Researcher: How does the starting antibody Fv sit on its target, an Actinomycetes nucleotidyl transferase of the AbiEii/AbiGii toxin family?

Target: MCWSTSRSTRRPTGHQTASVAGPTFGLEEHAGRKVIALFDRGEARDFADVYVLAQRYDKDRLLAWAAEVDAGFSLAVFADMTGAVSRFGDDELPVNAEETAALRKFFTAWAAELRTPES

Starting design: VH: DVQLVESGGGLVQPGGSRKLSCSASGFTFSKYHMHWVRQAPEKGLEWVAYIWKSAGIAYYADTVKGRFTISRDDPKNTLFLQMTSLRSEDTAMYYCVRHTLGDTDTDPFFWGQGTTLTVSS VL: DIVMTQATSSVPVTPGESVSISCRSSKSLLRRNFPDYVYWFLQRPGQSPQLLIYRASNRASGVPDRFSGSGSGTAFTLTISRLEAEDVGVYYCMQENSTLPTFGAGTKLELK

In silico complex, binder last:
């Protein structure tokens, strides 16, 4: 059972146990749920929250945690949601003015990475 | 030209193991997500496994969890499906499918030719 | 998970006619301002499937304009106007609105 935890909806990858969730799982579940909020709602706060989490955690880890906490998570839908950051004006994003440009650049780059066709 | 060529099928006994391969050419393999999809004789299409272009992130249909493992070797432009504990209901044509996200001018799904696995005594 | 239902399993057809194939999802596939994540594939006899329509209504490369996709939410339709003999085969819908993509059971078009 523990050995079949790669990228399934049952467990995170690899080295982790199947035991009761601890403080580490709580942080991972919280992060995953913030990504799910962006995925489901796509509101300005959701972009800001995920941007802040991405300063601490790798993007692939964030996506894997989202898929773990919600079997309805779709990479295709998420890719389109990250591209939708352009719909918000600077005053709508709840970050300071200096971070607004960085946030937009972050999500624009992430959307391109997720979509990566041959060029 | 874009090509996906599956191999490794054939006849296998129940309980046996088999590794399918898919050789990709005509595109930058590492930039694409990949799937295995199967079709039992005279039946419809069934999604089997999905591996993100980021290595190590994979998803499986419930019918194959714990028995099948999808993997990729990006330097060799090759996708794999390692199958164990095979059953007669795993008998099918197995297709390798290339997947890209977004609104690019590249079609989101491109299918290989398929390889036939037969699980029978 | 999301079940895709193609209620009609087979449709006898005649070249030149217009035909519609239906697909229903067990849950709404609609996302804010984004097309539904529904795809149509054609599998001609003896061939692998090929993409016809992506994101509910967009034709894939090289697909003739007699093929069109429509619908949203839970109900989707593929329409073939002026059907040609080469259009026979099995048509599958598929959704990509969840971690596990799923296919409909297929609708076979056969010449009368």
């Amino acid at each position: 059972m523990c050995w079949s935890t790669s990228r399934s909806t049952r467990r995170p990858t690899g080295h982790q146990t199947a035991s009761v969730a601890g403080p580490t799982f709580g942080l991972e579940e919280h992060a995953g749920r913030k990504v799910i909020a962006l995925f489901d709602r796509g509101e300005a706060r959701d972009f800001a929250d995920v941007y802040v989490l991405a300063q601490r955690y790798d993007k692939d880890r964030l996506l894997a945690w989202a898929a773990e906490v919600d079997a309805g998570f779709s990479l295709a839908v998420f890719a389109d949601m990250t591209g939708a950051v352009s719909r918000f004006g600077d005053d709508e994003l709840p970050v300071n003015a200096e971070e607004t440009a960085a946030l937009r650049k972050f999500f624009t780059a992430w959307a391109a990475e997720l979509r990566t066709p041959e060029s | 030209d874009v090509q996906l060529v599956e191999s490794g099928g054939g006849l296998v006994q129940p309980g046996g193991s088999r590794k399918l391969s898919c050789s990709a050419s005509g595109f930058t393999f590492s930039k694409y997500h990949m799937h295995w999809v199967r079709q039992a004789p005279e039946k419809g299409l069934e999604w089997v496994a999905y591996i993100w272009k980021s290595a190590g992130i994979a998803y499986y249909a419930d019918t194959v969890k714990g028995r099948f493992t999808i993997s990729r070797d990006d330097p060799k432009n090759t996708l794999f499906l390692q199958m164990t504990s095979l059953r007669s209901e795993d008998t099918a044509m197995y297709y390798c499918v290339r997947h890209t996200l977004g609104d690019t001018d590249t079609d989101p799904f491109f299918w290989g030719q398929g390889t036939t696995l037969t699980v029978s005594s | 998970d999301i079940v895709m239902t193609q209620a009609t399993s087979s449709v006898p057809v005649t070249p030149g006619e217009s035909v519609s194939i239906s697909c229903r999802s067990s849950k709404s596939l609609l996302r804010r301002n984004f097309p539904d994540y529904v795809y149509w594939f054609l599998q001609r006899p003896g061939q692998s499937p090929q993409l016809l329509i992506y994101r509910a209504s967009n034709r894939a490369s090289g697909v003739p304009d007699r093929f069109s996709g429509s619908g949203s939410g839970t109900a989707f339709t593929l329409t073939i106007s002026r059907l040609e003999a080469e259009d026979v085969g099995v048509y599958y819908c598929m959704q990509e609105n969840s971690t596990l993509p799923t296919f409909g059971a297929g609708t076979k078009l056969e010449l009368k």

Modeller: Every structure and outcome here is computed, not measured. Numbering is sequential along each chain; binder residues carry HC (heavy chain) or LC (light chain), and unlabelled ones are the target's. HC H33, HC W52 and HC L101 gather around L75. The light chain follows the A71 to S74 loop and covers A76, V77, D80 and M81 on the adjoining helix.

Researcher: HC W52 rests against L63, F73 and L75. LC E96 touches A76, and its backbone hydrogen-bonds to S74. How would binding shift with HC W52S + LC E96Y?

Modeller: It would likely weaken greatly. No reliable pose emerges. Losing the tryptophan's broad nonpolar face is a plausible cause, but either edit could be responsible.

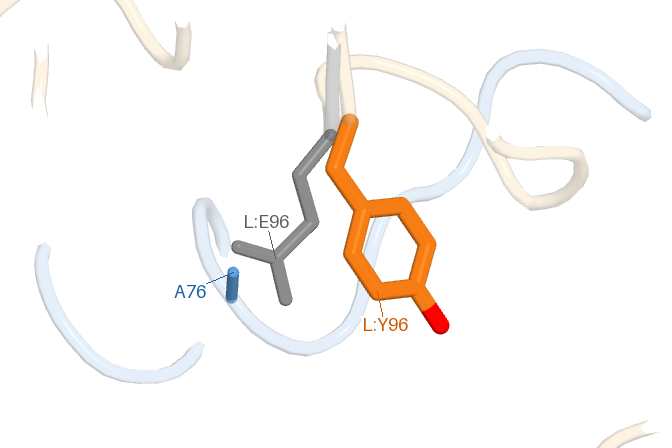
LC E96Y is overlaid on the earlier pose near A76, with the old side chain gray, the new one orange and target residues blue. Throughout, dashed lines are the polar contacts of just the one model drawn; the text follows the consensus of the predictions, so the two can differ.

Researcher: HC L101 contacts L75 and A76. LC R31 touches F39 and V77, bonds to the F39 backbone and pairs with D40. Is HC L101Y + LC R31K a predicted improvement?

Modeller: No, a step backward. Most contacts persist, but the lysine no longer packs against F39, and HC H33 loses L75. The bulkier tyrosine may disturb that patch.

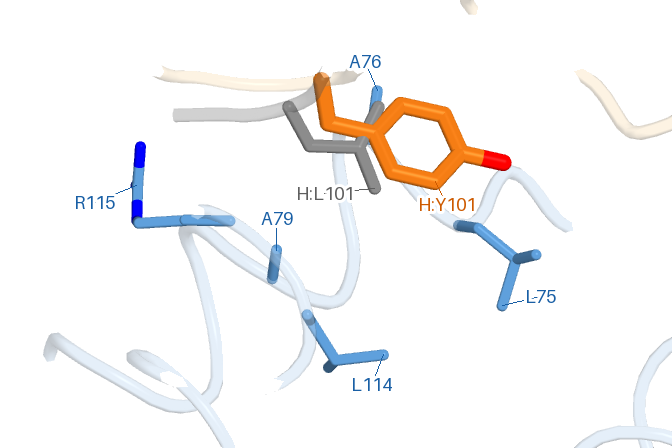
HC L101Y is shown with L75, A76, A79, L114 and R115.

Researcher: HC H33 touches L75, while LC Y37 lies against A76 and V77 and hydrogen-bonds to D80. Does HC H33W + LC Y37F gain or lose affinity?

Modeller: It is predicted to lose a great deal, and cannot be placed with confidence. Tryptophan may crowd L75, and phenylalanine lacks the hydroxyl that bonds to D80.

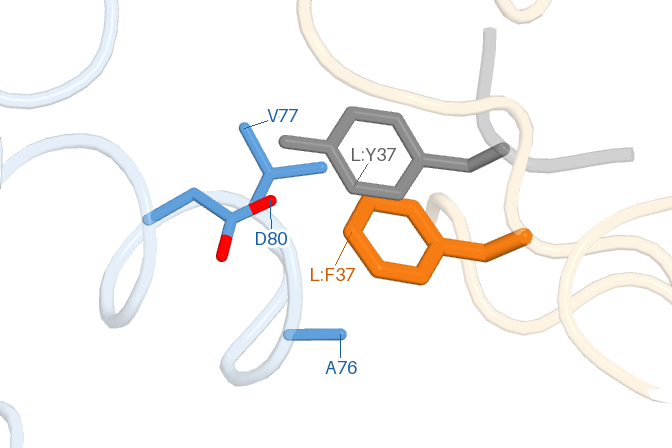
LC Y37F is shown with A76, V77 and D80.

Researcher: HC G26 has no lasting target contact, and HC T100 only grazes T116. How would binding shift with HC G26D + HC T100V?

Modeller: It is predicted to strengthen, so both edits carry forward. The aspartate finds no partner, the valine brushes P117, and HC I57 picks up A64. These small changes do not clearly explain the gain.

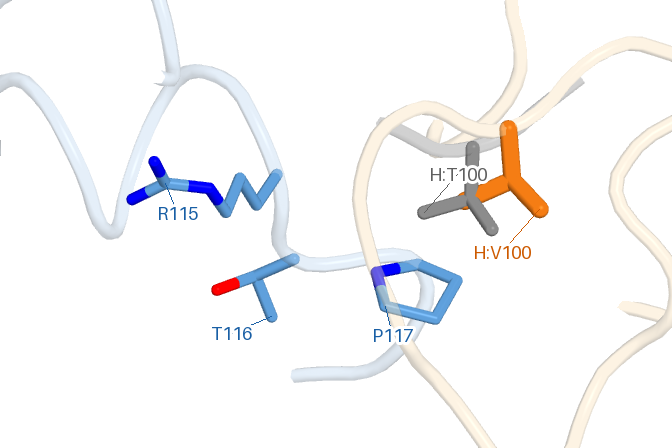
HC T100V is shown with R115, T116 and P117.

Researcher: LC T99 hydrogen-bonds to the backbone of A71 and F73. Is LC T99N predicted to improve on the best design so far?

Modeller: No, it is a step backward. Asparagine bonds to the F73 and L75 backbone and touches S74, and LC R32 gains a salt bridge to E43. However, the A71 bonds disappear, as does the bond from LC R31 to F39, perhaps outweighing the gains.

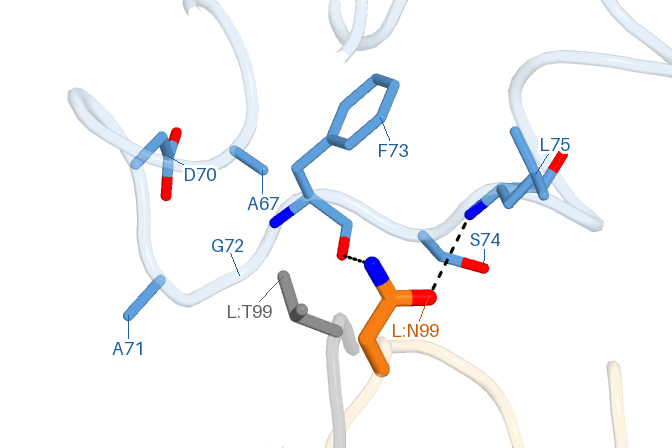
LC T99N is shown with A71, G72, F73, S74 and L75.

Researcher: LC N97 skims G72, S74 and V77. Explain whether LC N97T gains or loses affinity.

Modeller: Neither; predicted affinity is about the same, and the edit is not kept. Threonine skims the same residues, suggesting that neither side chain contributes much.

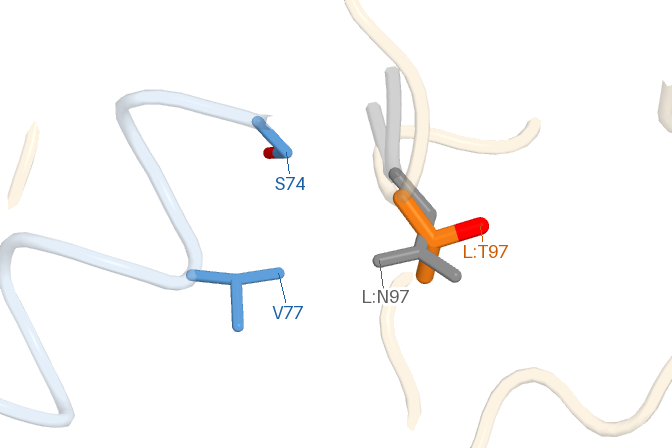
LC N97T is shown with S74 and V77.

Researcher: HC K31 leans on P117, and LC E96 still meets S74 and A76. What would HC K31L + LC E96Y do to binding?

Modeller: It would likely weaken sharply, with no dependable pose. Both variants containing LC E96Y behave this way, so the ring may fit poorly near A76, though neither isolates it.

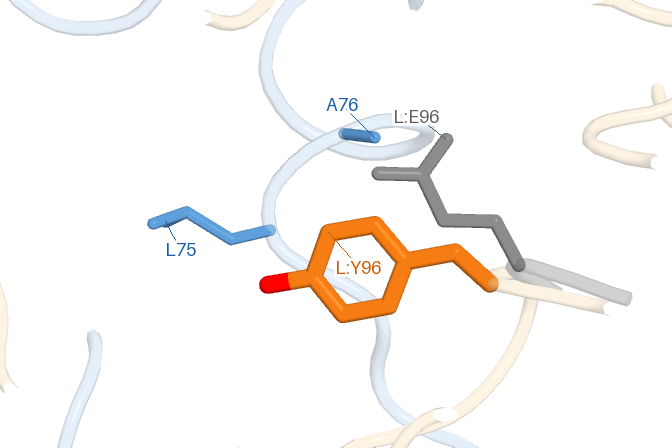
LC E96Y is shown with L75 and A76.

Researcher: HC L101 sits against L75 and A76. Is HC L101I expected to be an improvement?

Modeller: No, it fares worse. Isoleucine touches the same residues, so the contacts offer no explanation. Branching closer to the backbone may suit this surface less well.

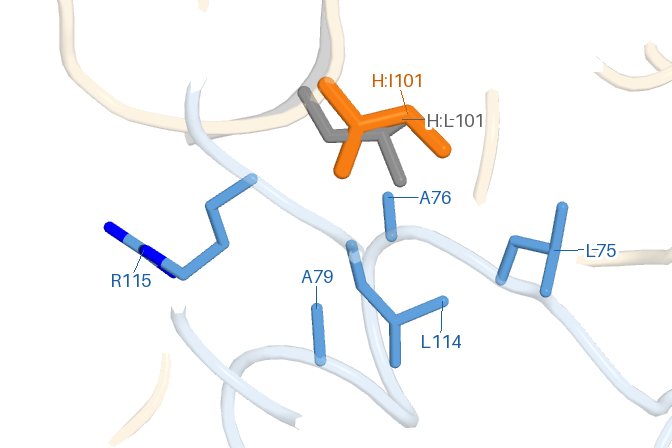
HC L101I is shown with L75, A76, A79, L114 and R115.

Researcher: LC T99 holds the A71 and F73 backbone, while LC P101 makes no steady contact. Does LC T99N + LC P101Y gain or lose affinity?

Modeller: It gains predicted affinity, and both edits are kept. The pose shifts: asparagine bonds to the F73 and L75 backbone and touches S74, while tyrosine grazes A76. LC N33 gains M81, LC F34 gains V77, and LC E96 forms a new bond to S74. HC Y59 loosens from A67, and LC R31 loses its bonds to F39 and D40. Since LC T99N alone is worse, the tyrosine seems to tip the balance, perhaps by reseating the loop.

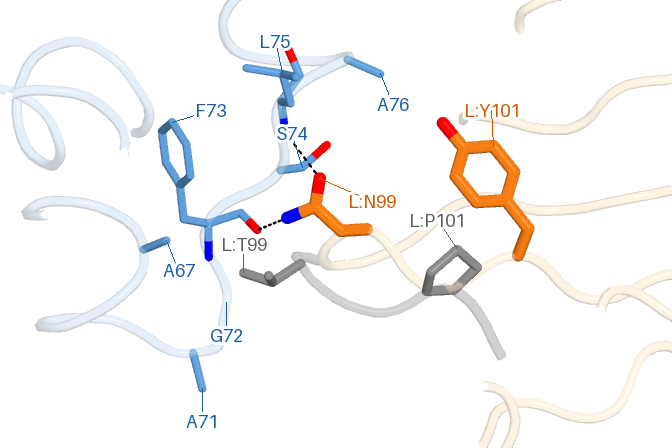
LC T99N + LC P101Y is shown with A67 and A71 through A76.

Researcher: HC I57 rests on A64. How would binding shift with HC I57V?

Modeller: It is expected to strengthen, and this becomes the best design so far. Valine keeps A64, and HC G102 gains a backbone-to-backbone bond with R115, although LC R55 now nears that like charge. HC K53 loses its E113 bond and LC N99 its S74 contact. The smaller side chain may let the heavy chain settle differently.

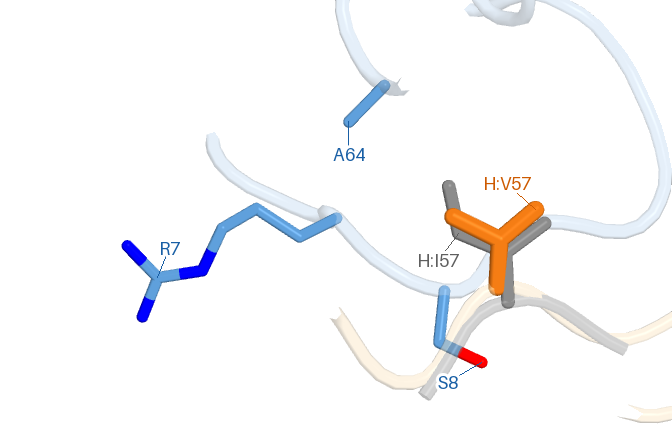
HC I57V is shown with R7, S8 and A64.

Researcher: HC Y59 just reaches A67, and LC F34 covers V77, D80 and M81. Is HC Y59F + LC F34E a predicted improvement?

Modeller: No, a step backward. HC F59 still brushes A67, but the glutamate gives up the ring's packing and puts negative charge beside D80. Contacts with L75, M81 and E118 are also lost elsewhere. LC F34E is the likelier cause, though it is not isolated.

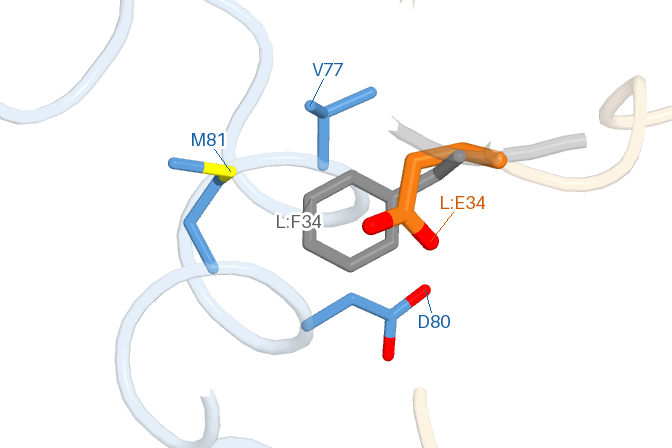
LC F34E is shown with V77, D80 and M81.

Researcher: HC A55 has no stable contact, and HC L101 meets L75 and A76. Does HC A55S + HC L101I gain or lose affinity?

Modeller: Modelled affinity falls steeply. Serine grazes D60 and A64, isoleucine keeps both partners, and LC N33 loses M81. The contacts hardly explain so large a drop.

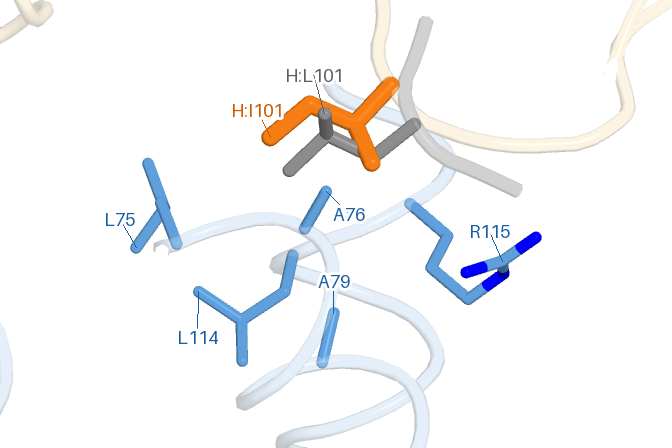
HC L101I is shown among L75, A76, A79, L114 and R115.

Researcher: With that leucine still on L75 and A76, how would HC L101I alone shift binding in the best design so far?

Modeller: It is predicted to weaken, even though both contacts remain and LC R55 moves clear of R115. Leucine's shape again seems preferred. The loss is smaller than with HC A55S included, suggesting that the serine adds a cost in that pairing.

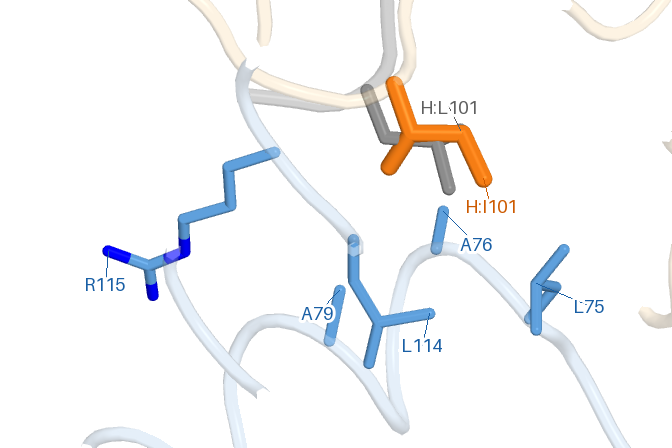
HC L101I is shown beside L75, A76, A79, L114 and R115.

Researcher: HC Y32 lies on P117 and E118, and HC H33 on L75. Is HC Y32F + HC H33W predicted to be an improvement?

Modeller: No, a large step backward. Phenylalanine touches P117 and S119, and tryptophan reaches L75, L114 and P117, but the pose moves and LC N33 loses M81. Both variants with HC H33W do far worse, hinting at excess bulk, though each includes another edit.

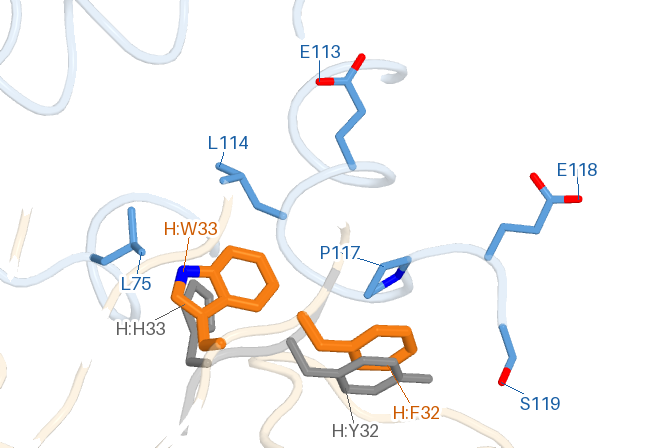
HC Y32F + HC H33W is shown with L75, L114, P117, E118 and S119.

Researcher: LC Y37 contacts A76 and V77 and bonds to D80. Explain whether LC Y37R gains or loses affinity.

Modeller: It loses heavily in the prediction. Arginine forms a salt bridge with D80 and both touches A76 and bonds to its backbone, but leaves V77. Other residues lose contacts with L75, M81 and E118. A charge pair apparently cannot replace the ring's fit.

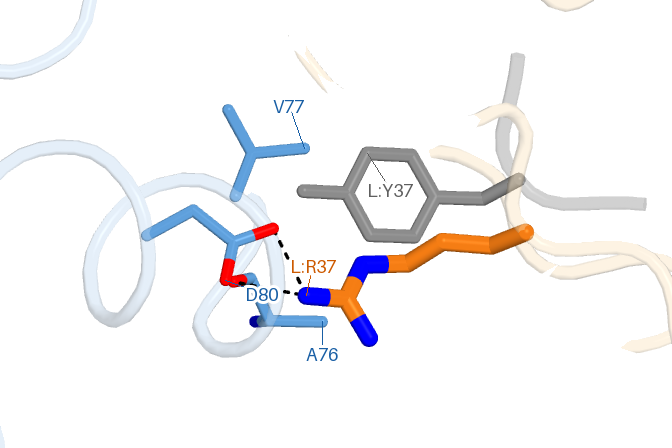
LC Y37R is shown with A76, V77 and D80.

Researcher: Which design is best overall?

Modeller: The one carrying HC G26D + HC I57V + HC T100V + LC T99N + LC P101Y. It is predicted to bind far better than the start, with a confidently modelled interface.

Final design: VH: DVQLVESGGGLVQPGGSRKLSCSASDFTFSKYHMHWVRQAPEKGLEWVAYIWKSAGVAYYADTVKGRFTISRDDPKNTLFLQMTSLRSEDTAMYYCVRHVLGDTDTDPFFWGQGTTLTVSS VL: DIVMTQATSSVPVTPGESVSISCRSSKSLLRRNFPDYVYWFLQRPGQSPQLLIYRASNRASGVPDRFSGSGSGTAFTLTISRLEAEDVGVYYCMQENSNLYTFGAGTKLELK

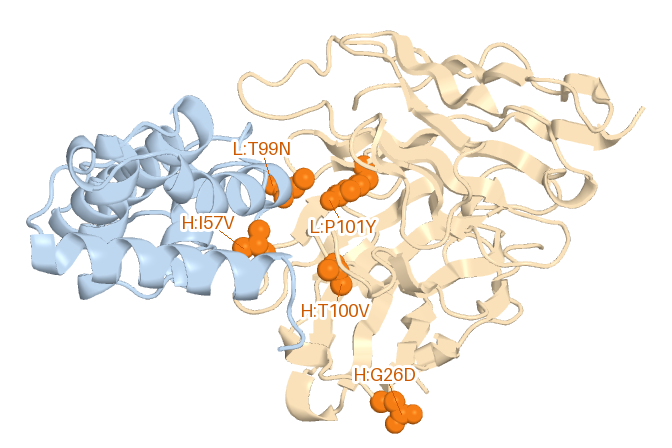
The final complex shows the target in pale blue and the binder in pale orange, with side chains that differ from the start as orange spheres.

Researcher: What does this target want from a binder?

Modeller: The predictions favor closely fitted nonpolar packing: HC H33, HC W52 and specifically leucine at HC 101 around L75, with the rings of LC F34 and LC Y37 over V77. Polar groups border this core. LC Y37 and LC R55 engage D80, HC S54 bonds to D60, LC E96 to S74, and HC G102 to the R115 backbone. LC N99 bonds to the F73 and L75 backbone, but is favored only alongside LC Y101. Compact valine suits HC 57 against A64, while HC Y32 and HC V100 cover P117.

They disfavor isoleucine at HC 101 and arginine at LC 37. Paired edits also argue, less firmly, against extra bulk at HC 33, HC 101 or LC 96, serine at HC 52 or HC 55, and negative charge beside D80.